Reading a nanobody interface through its substitutions

The target is a pyridoxamine 5'-phosphate oxidase N-terminal domain-containing protein: MLDVAPPVITPRGTKIEPSAGAPFEAVRVARDVLHTSRTAALATLDPVSGYPYTTATNIGIEPDGTPFFFAAGLTLHARNMETDARISVTLAPFGKGDALTLPRLTLVGRADRIGPDEVPLAIARYIARYPKAKLYLSLPDTRLYRLRTEGVQINGGPARNASNITPADLRTDLSGAEELMAAAESEATRLNAIKGEASRLAVLAGAKTGRWKITSIDPDGIDLASASDLARLWFAERVETLKQFEKALAQLLK

The starting binder is a nanobody (VHH): EVQLVESGGGLVQPGGSLTLSCAASGFTYRIHFMAWYRQAPGKKRELVAGIYGAEVIIYMDSVKGRFTISRDNAKNSVYLQMNSLRAEDTAVYYCARHTYDSGRNNYKGHWGQGTLVTVSS

Structure prediction before any mutation:
Amino acid sequence: MLDVAPPVITPRGTKIEPSAGAPFEAVRVARDVLHTSRTAALATLDPVSGYPYTTATNIGIEPDGTPFFFAAGLTLHARNMETDARISVTLAPFGKGDALTLPRLTLVGRADRIGPDEVPLAIARYIARYPKAKLYLSLPDTRLYRLRTEGVQINGGPARNASNITPADLRTDLSGAEELMAAAESEATRLNAIKGEASRLAVLAGAKTGRWKITSIDPDGIDLASASDLARLWFAERVETLKQFEKALAQLLK
Amino acid sequence: EVQLVESGGGLVQPGGSLTLSCAASGFTYRIHFMAWYRQAPGKKRELVAGIYGAEVIIYMDSVKGRFTISRDNAKNSVYLQMNSLRAEDTAVYYCARHTYDSGRNNYKGHWGQGTLVTVSS
């Protein structure tokens, strides 16, 4: 019965009186949280008891903004997802002050297992973001899952809630950017070889100084990682070509 | 169009060495996820080694310390140095290139025709 409409997932409990809410750029905040959060709280459903089961995981982001994550096949959450694919993921700057005053992003949807032929590239993208993952991703029971997002809730801080953000709002549109995307990995490698360059870009994104590397380039910006943190540098205007990318970098690095 | 041509396979004694080469063409930029896979008779295709960017290298456990993947960007070529070969390394070895397919929101793979490696006394 694949024609059954998916359930409506609404943030009804998060909506305060219209006059009590403060305006904010909900989509921009949500995308920033998505690209800069390392650790997610992942909730799965125990098929025997029906209880939610929550664990921590690190997430990677595909070029179109789709989150993905690792789970060893013997873990409870991997077993849960193989029986009932419904999941929830919460992203926030965990450990960085009072959580209730900081932005939080909740994604609800389904875990789609990444197939064997696609796993190696997904592992490579994950390790680019989390180099220490080499220690555990070589195990034979490694599984990777995409979150197919069906509902989104963003809390931008006190009195900053949104009720109409959609999964499509979180995606990065790659259409028309074939030249940039074909060059993205080589440009990241080139820039990472320039002493201090990735770190300057991270500081422009508001990060602290440190040893940074570019982990991904897409039409809307640049993802960066250090040993302990993630950063996201947004382009002022969408970039589709290598020439546009060079212009955007020149402008940023003035 | 992407084309991948493997070479360097052959018959080798246990403990011997081979270098596989993969010449890639049909793309404008040098760095993608490039990988070697192998398929033994009656078995599923499995990843042997992969290289992403300059610094991310992946090996299956059974080949770590024996096999080395490398890339020559000037020649658009990827290599697999195979040392201390064992009978269980006998397989057809395939070169592959993987990218994210923006039009389909999934991964896309391009594959070579394969080169046979036989490890036998």

Residues are numbered sequentially along each chain, without an antibody scheme. All structures and changes in binding described here come from computation, and none has been measured.

The site is largely helical. The target's Pro120 to Ala128 stretch offers a mostly nonpolar surface to the binder's Phe33, Tyr52, Val56 and Ile58. Nearby, the binder's CDR3 loop meets a charged patch that includes target Glu62, Asp64 and Arg146, while CDR1 lies along the helix bearing target Glu185. The starting nanobody is the current lead until a design outranks it.

Problem: What does Y107N do, replacing a CDR3 tyrosine with a small amide?

Solution: Predicted affinity decreases. Binder Tyr107 hydrogen bonds to target Glu62 and rests against Glu118, Leu121 and Arg146. Asparagine probably cannot span that space, though the design yields no reliable bound structure in which to check this.

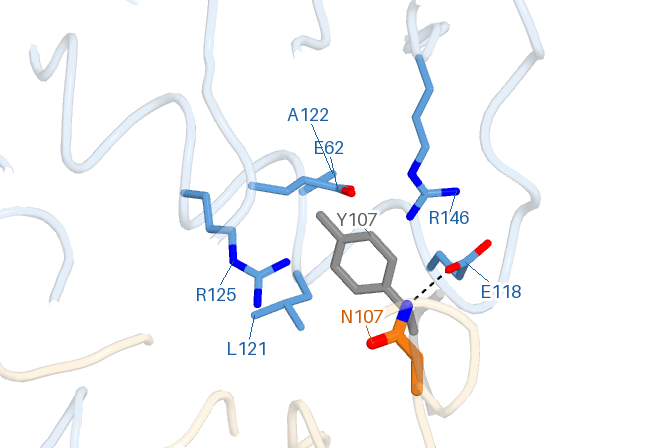
Y107N is shown with the old side chain in gray, the new one in orange and target residues, including Glu62, Leu121 and Arg146, in blue. Only one of the repeated predictions is pictured each time, with dashes for its possible hydrogen bonds; the text counts only contacts that most of the models share.

Problem: How does S102F, which adds an aromatic ring to CDR3, compare with the current lead?

Solution: It comes out behind in the prediction. Binder Ser102 sits against target Leu174, whereas the phenylalanine design cannot be placed with confidence. A broad, rigid ring may be the wrong shape for this spot.

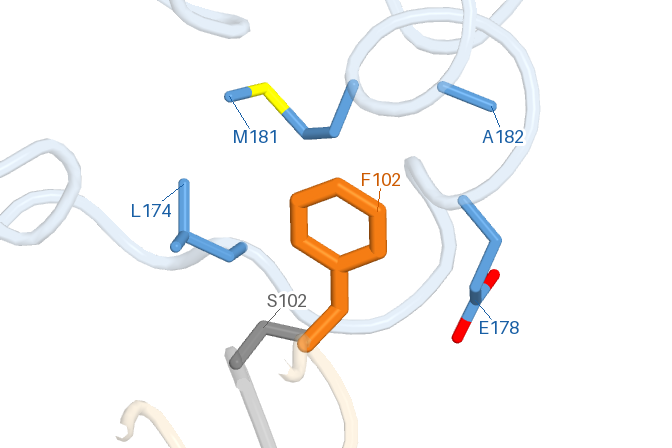
S102F appears beside target Leu174, Glu178 and Met181.

Problem: Y107F keeps the ring at binder position 107 and removes its hydroxyl. What follows?

Solution: The design is predicted to bind worse. Its bound arrangement is uncertain, but phenylalanine has no group to make tyrosine's hydrogen bond with target Glu62. This suggests that the hydroxyl matters in these charged surroundings.

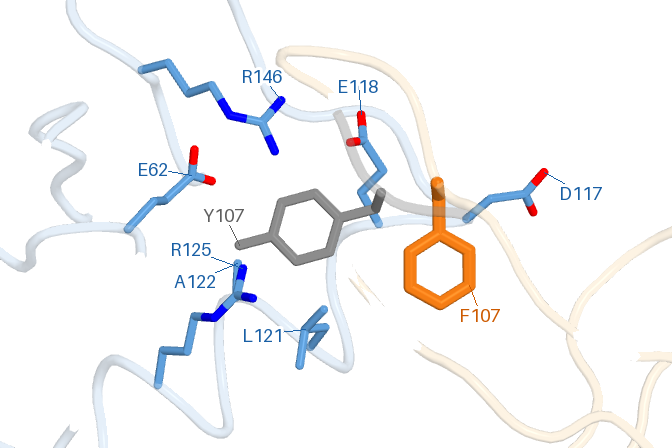
Y107F is drawn among target Glu62, Glu118, Leu121 and Arg146.

Problem: In CDR2, what is the effect of introducing a negative charge with Y52E?

Solution: Predicted affinity is lower. Binder Tyr52 covers target Leu121 and Ala124 and hydrogen bonds to Glu185. Glutamate would offer less nonpolar surface and could repel Glu185, although no dependable model of this complex emerges.

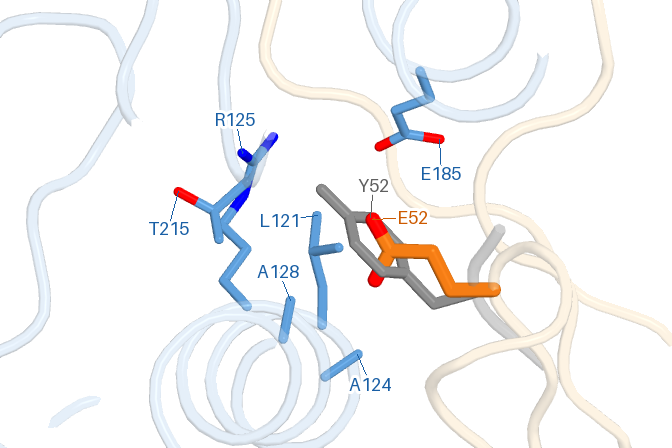
Y52E is laid onto the current lead's pose near target Leu121, Ala124 and Glu185.

Problem: How does a neutral polar residue fare at the same position, in Y52N?

Solution: It too is disfavored by the calculation, again with an unresolved binding geometry. Charge repulsion cannot explain both results, so the likelier common cause is the loss of tyrosine's ring and reach over target Leu121 and Ala124.

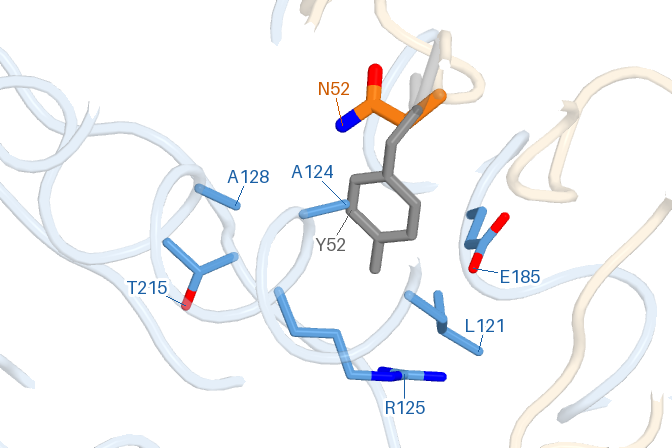
Y52N is superimposed on the current lead's pose beside target Leu121, Ala124 and Arg125.

Problem: What happens when Y107W enlarges the aromatic side chain in CDR3?

Solution: Predicted affinity decreases, and the starting nanobody remains the current lead. Tryptophan can donate a hydrogen bond, but from a different place on a wider ring system. It may be unable to reach target Glu62 while fitting against Leu121, an inference made without a trustworthy structure.

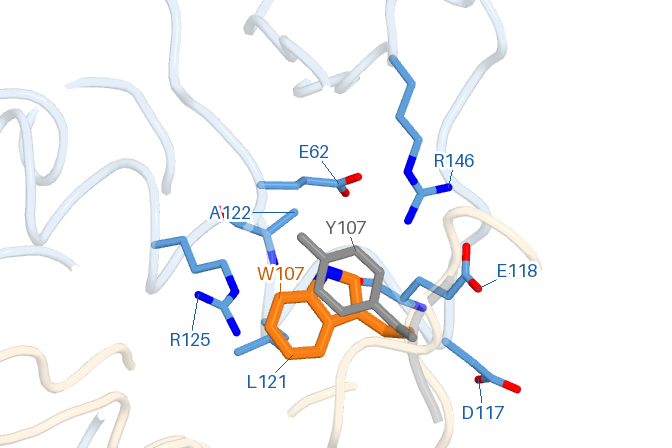
Y107W is overlaid on the current lead's pose with target Glu62, Leu121 and Arg146.

Problem: S102I puts a branched aliphatic side chain into CDR3. Where does this design rank?

Solution: It comes out ahead in the prediction and becomes the current lead. Binder Ile102 keeps serine's contact with target Leu174 and extends to Glu178 and Met181. Leucine, methionine and the carbon stem of glutamate all offer nonpolar surface. Given the phenylalanine result, the benefit seems to depend on compact shape as well as hydrophobicity.

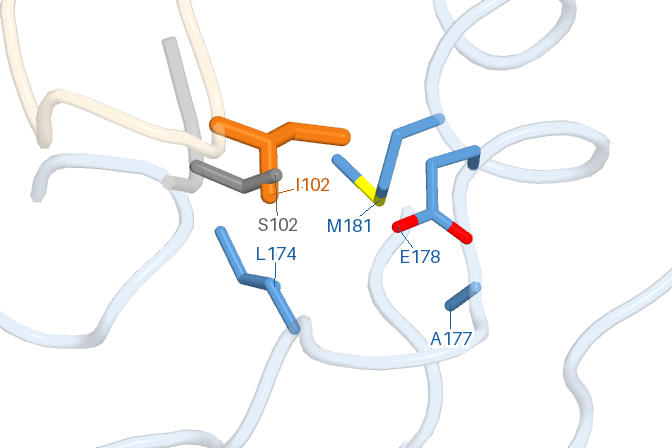
S102I is shown with target Leu174, Glu178 and Met181.

Problem: In CDR1, what comes of trading histidine for threonine with H32T?

Solution: The design is predicted to bind worse. In the current lead, binder His32 lies against target Glu185 and hydrogen bonds to the backbone of Ala182. Threonine keeps the Glu185 contact but loses the bond, plausibly because it is too short. Histidine stays.

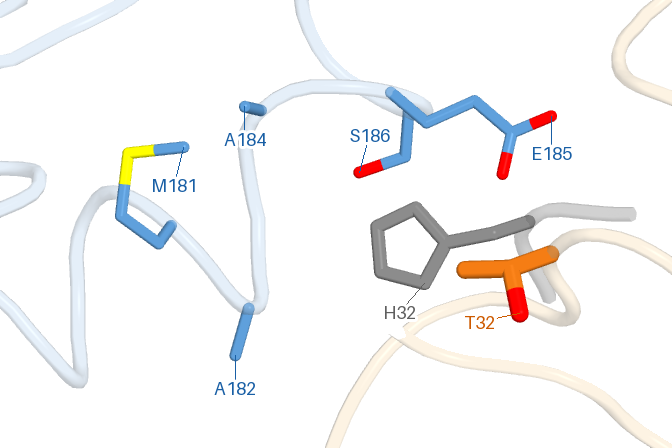
H32T appears alongside target Ala182 and Glu185.

Problem: How does the calculation treat H98I, near the start of CDR3?

Solution: Predicted affinity is far higher, and this design, which retains S102I, becomes the current lead. Binder His98 touches target Leu121, while isoleucine meets both Leu121 and Glu118. An aliphatic group probably suits that leucine better than a polar ring does.

The binder's framework also engages target Asp117: Tyr37 contacts it and hydrogen bonds to its backbone, and Arg45 forms a salt bridge with it. Part of the large gain may therefore arise away from the substituted residue.

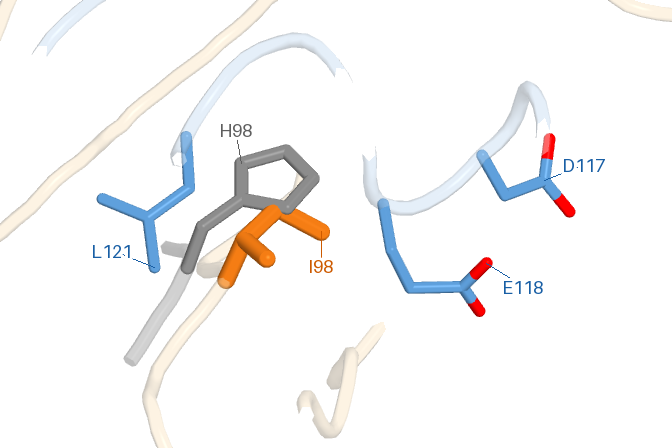
H98I is drawn with target Asp117, Glu118 and Leu121.

Problem: R30S swaps a long, charged CDR1 side chain for a small polar one. What is the result?

Solution: Predicted affinity increases, so R30S joins the current lead. Binder Arg30 has no persistent partner on the target, and serine only grazes Met181 and Ala182. Elsewhere, binder Asn106 settles against target Arg146. A smaller residue may let the loops seat more comfortably, but these modest changes do not clearly explain the gain.

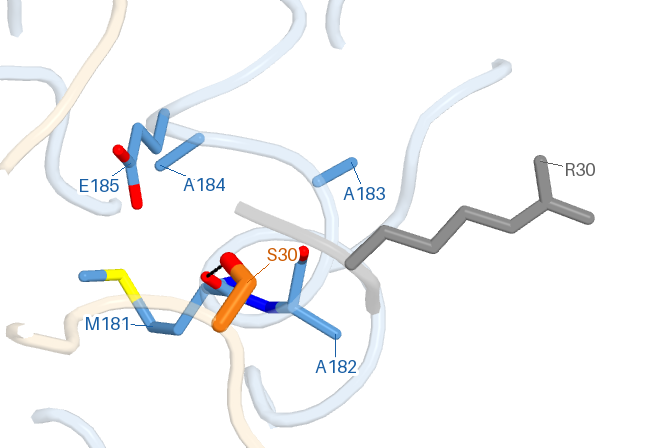
R30S is shown near target Met181 and Ala182, with the previous binder laid onto the new pose.

Problem: What does Y59L do in CDR2, exchanging an aromatic side chain for an aliphatic one?

Solution: It is disfavored by the calculation and is not kept. Binder Tyr59 brushes target Leu139, whereas leucine makes no lasting contact. Binder His32 gains a hydrogen bond to target Glu185, but binder Asn106 comes away from target Arg146. The tyrosine may act indirectly, by supporting the binder's shape.

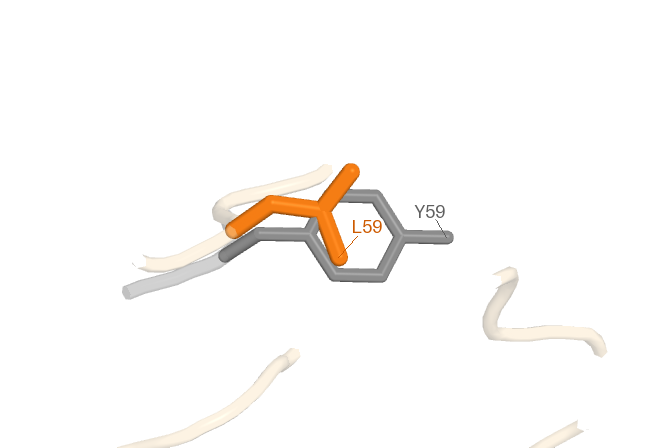
Y59L is shown with no target residue close enough to be drawn.

Problem: How does the same exchange play out in CDR3, as Y100L?

Solution: This design is predicted to bind far worse. Binder Tyr100 lies across target Glu62, Pro63 and Asp64 and hydrogen bonds to Asp64 and Arg146. Leucine retains only the Pro63 contact, and its hydrocarbon side chain cannot replace those bonds, which probably explains much of the drop.

Other contacts shift as well. For example, binder Ile58 leaves target Ile127, while binder Asp61 gains a hydrogen bond to target Ser138. Tyrosine stays.

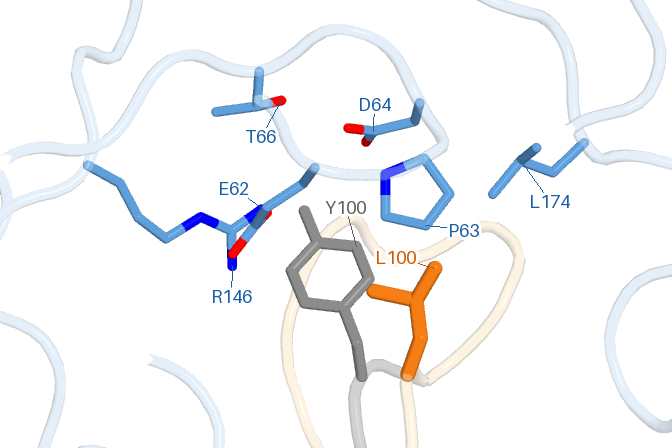
Y100L appears with target Glu62, Pro63, Asp64 and Arg146.

Problem: T28L makes a CDR1 position more hydrophobic. How does it compare?

Solution: It comes out behind in the prediction, leaving the current lead unchanged. Threonine and leucine both just skim target Ala182, and binder Leu47 gains contact with target Leu139. The contacts do not account for this result.

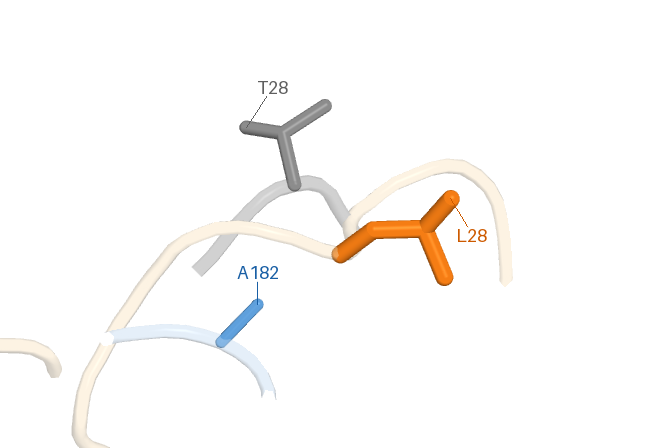
T28L is drawn next to target Ala182.

Problem: What is the effect of placing a large indole ring in CDR3 with N105W?

Solution: Predicted affinity is lower, so asparagine stays. Binder position 105 keeps its backbone hydrogen bond to target Arg146, and tryptophan adds contact with Asp64 and Arg171. However, binder Tyr100 loses its own hydrogen bond to Arg146. The added surface may be worth less than the polar network it disturbs.

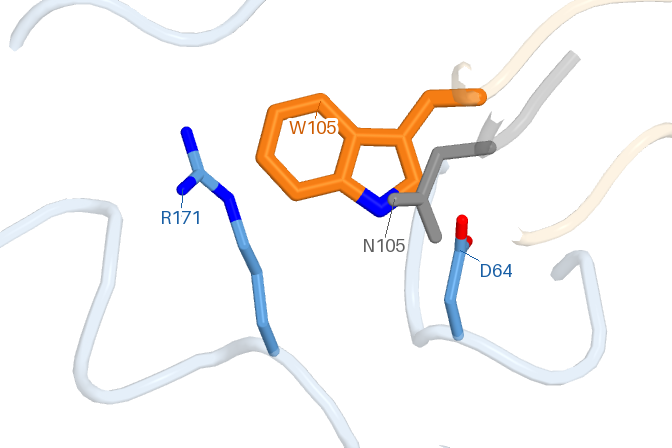
N105W is shown beside target Asp64 and Arg171.

Problem: Y107K brings a positive charge to CDR3. How does that design fare?

Solution: Predicted affinity decreases sharply. In the current lead, binder Tyr107 hydrogen bonds to target Glu62 and nestles among Ile114, Glu118, Leu121, Ala122 and Arg146. Lysine could in principle pair with a glutamate, yet the calculation finds no convincing placement for the design. As with asparagine, phenylalanine and tryptophan, the likely shortfall is the lack of a ring and hydroxyl in tyrosine's particular geometry.

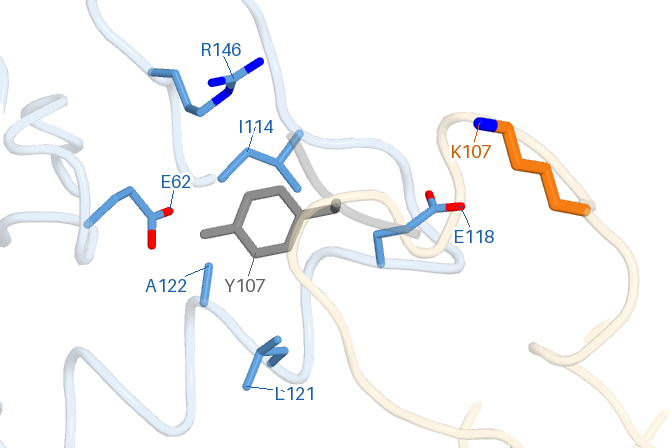
Y107K is laid onto the current lead's pose among target Glu62, Ile114, Glu118 and Arg146.

The best design overall is R30S/H98I/S102I, which has a confidently modelled interface and is predicted to bind far better than the start. Its sequence is: EVQLVESGGGLVQPGGSLTLSCAASGFTYSIHFMAWYRQAPGKKRELVAGIYGAEVIIYMDSVKGRFTISRDNAKNSVYLQMNSLRAEDTAVYYCARITYDIGRNNYKGHWGQGTLVTVSS

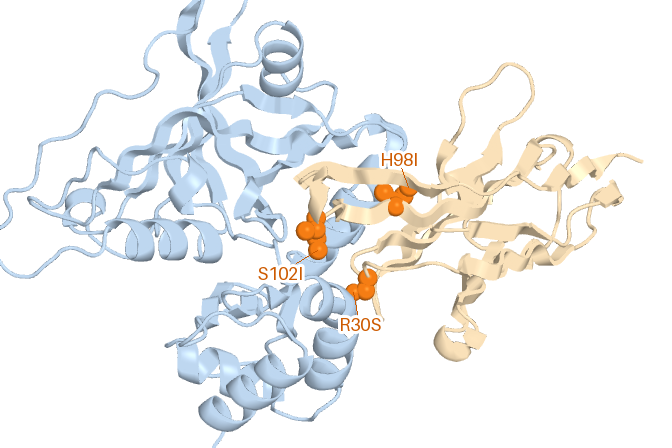
The whole final complex shows the target in pale blue and the binder in pale orange, with the R30S/H98I/S102I side chains as orange spheres.

For this target, the predictions favor a binder that covers the helix around target Pro120, Leu121 and Ala124 with aromatic and aliphatic side chains, supplied here by Phe33, Tyr52, Val56, Ile58 and Ile98. At the charged patch of target Glu62, Asp64 and Arg146, they favor tyrosines at binder positions 100 and 107, which combine ring contact with hydrogen bonding. A compact, branched hydrophobe at binder position 102 suits target Leu174 and Met181. Salt bridges from binder Arg45 to target Asp117 and from binder Glu55 to target Lys213 also feature in the modelled interface, though neither is tested directly.

On the binder's periphery, the calculation prefers serine to arginine at position 30 and favors keeping Thr28, His32 and Tyr59. It disfavors every tested replacement of Tyr52, Tyr100 and Tyr107, as well as a bulky ring at position 102 or 105. Added nonpolar surface is favored where its shape fits and the neighboring hydrogen bonds survive.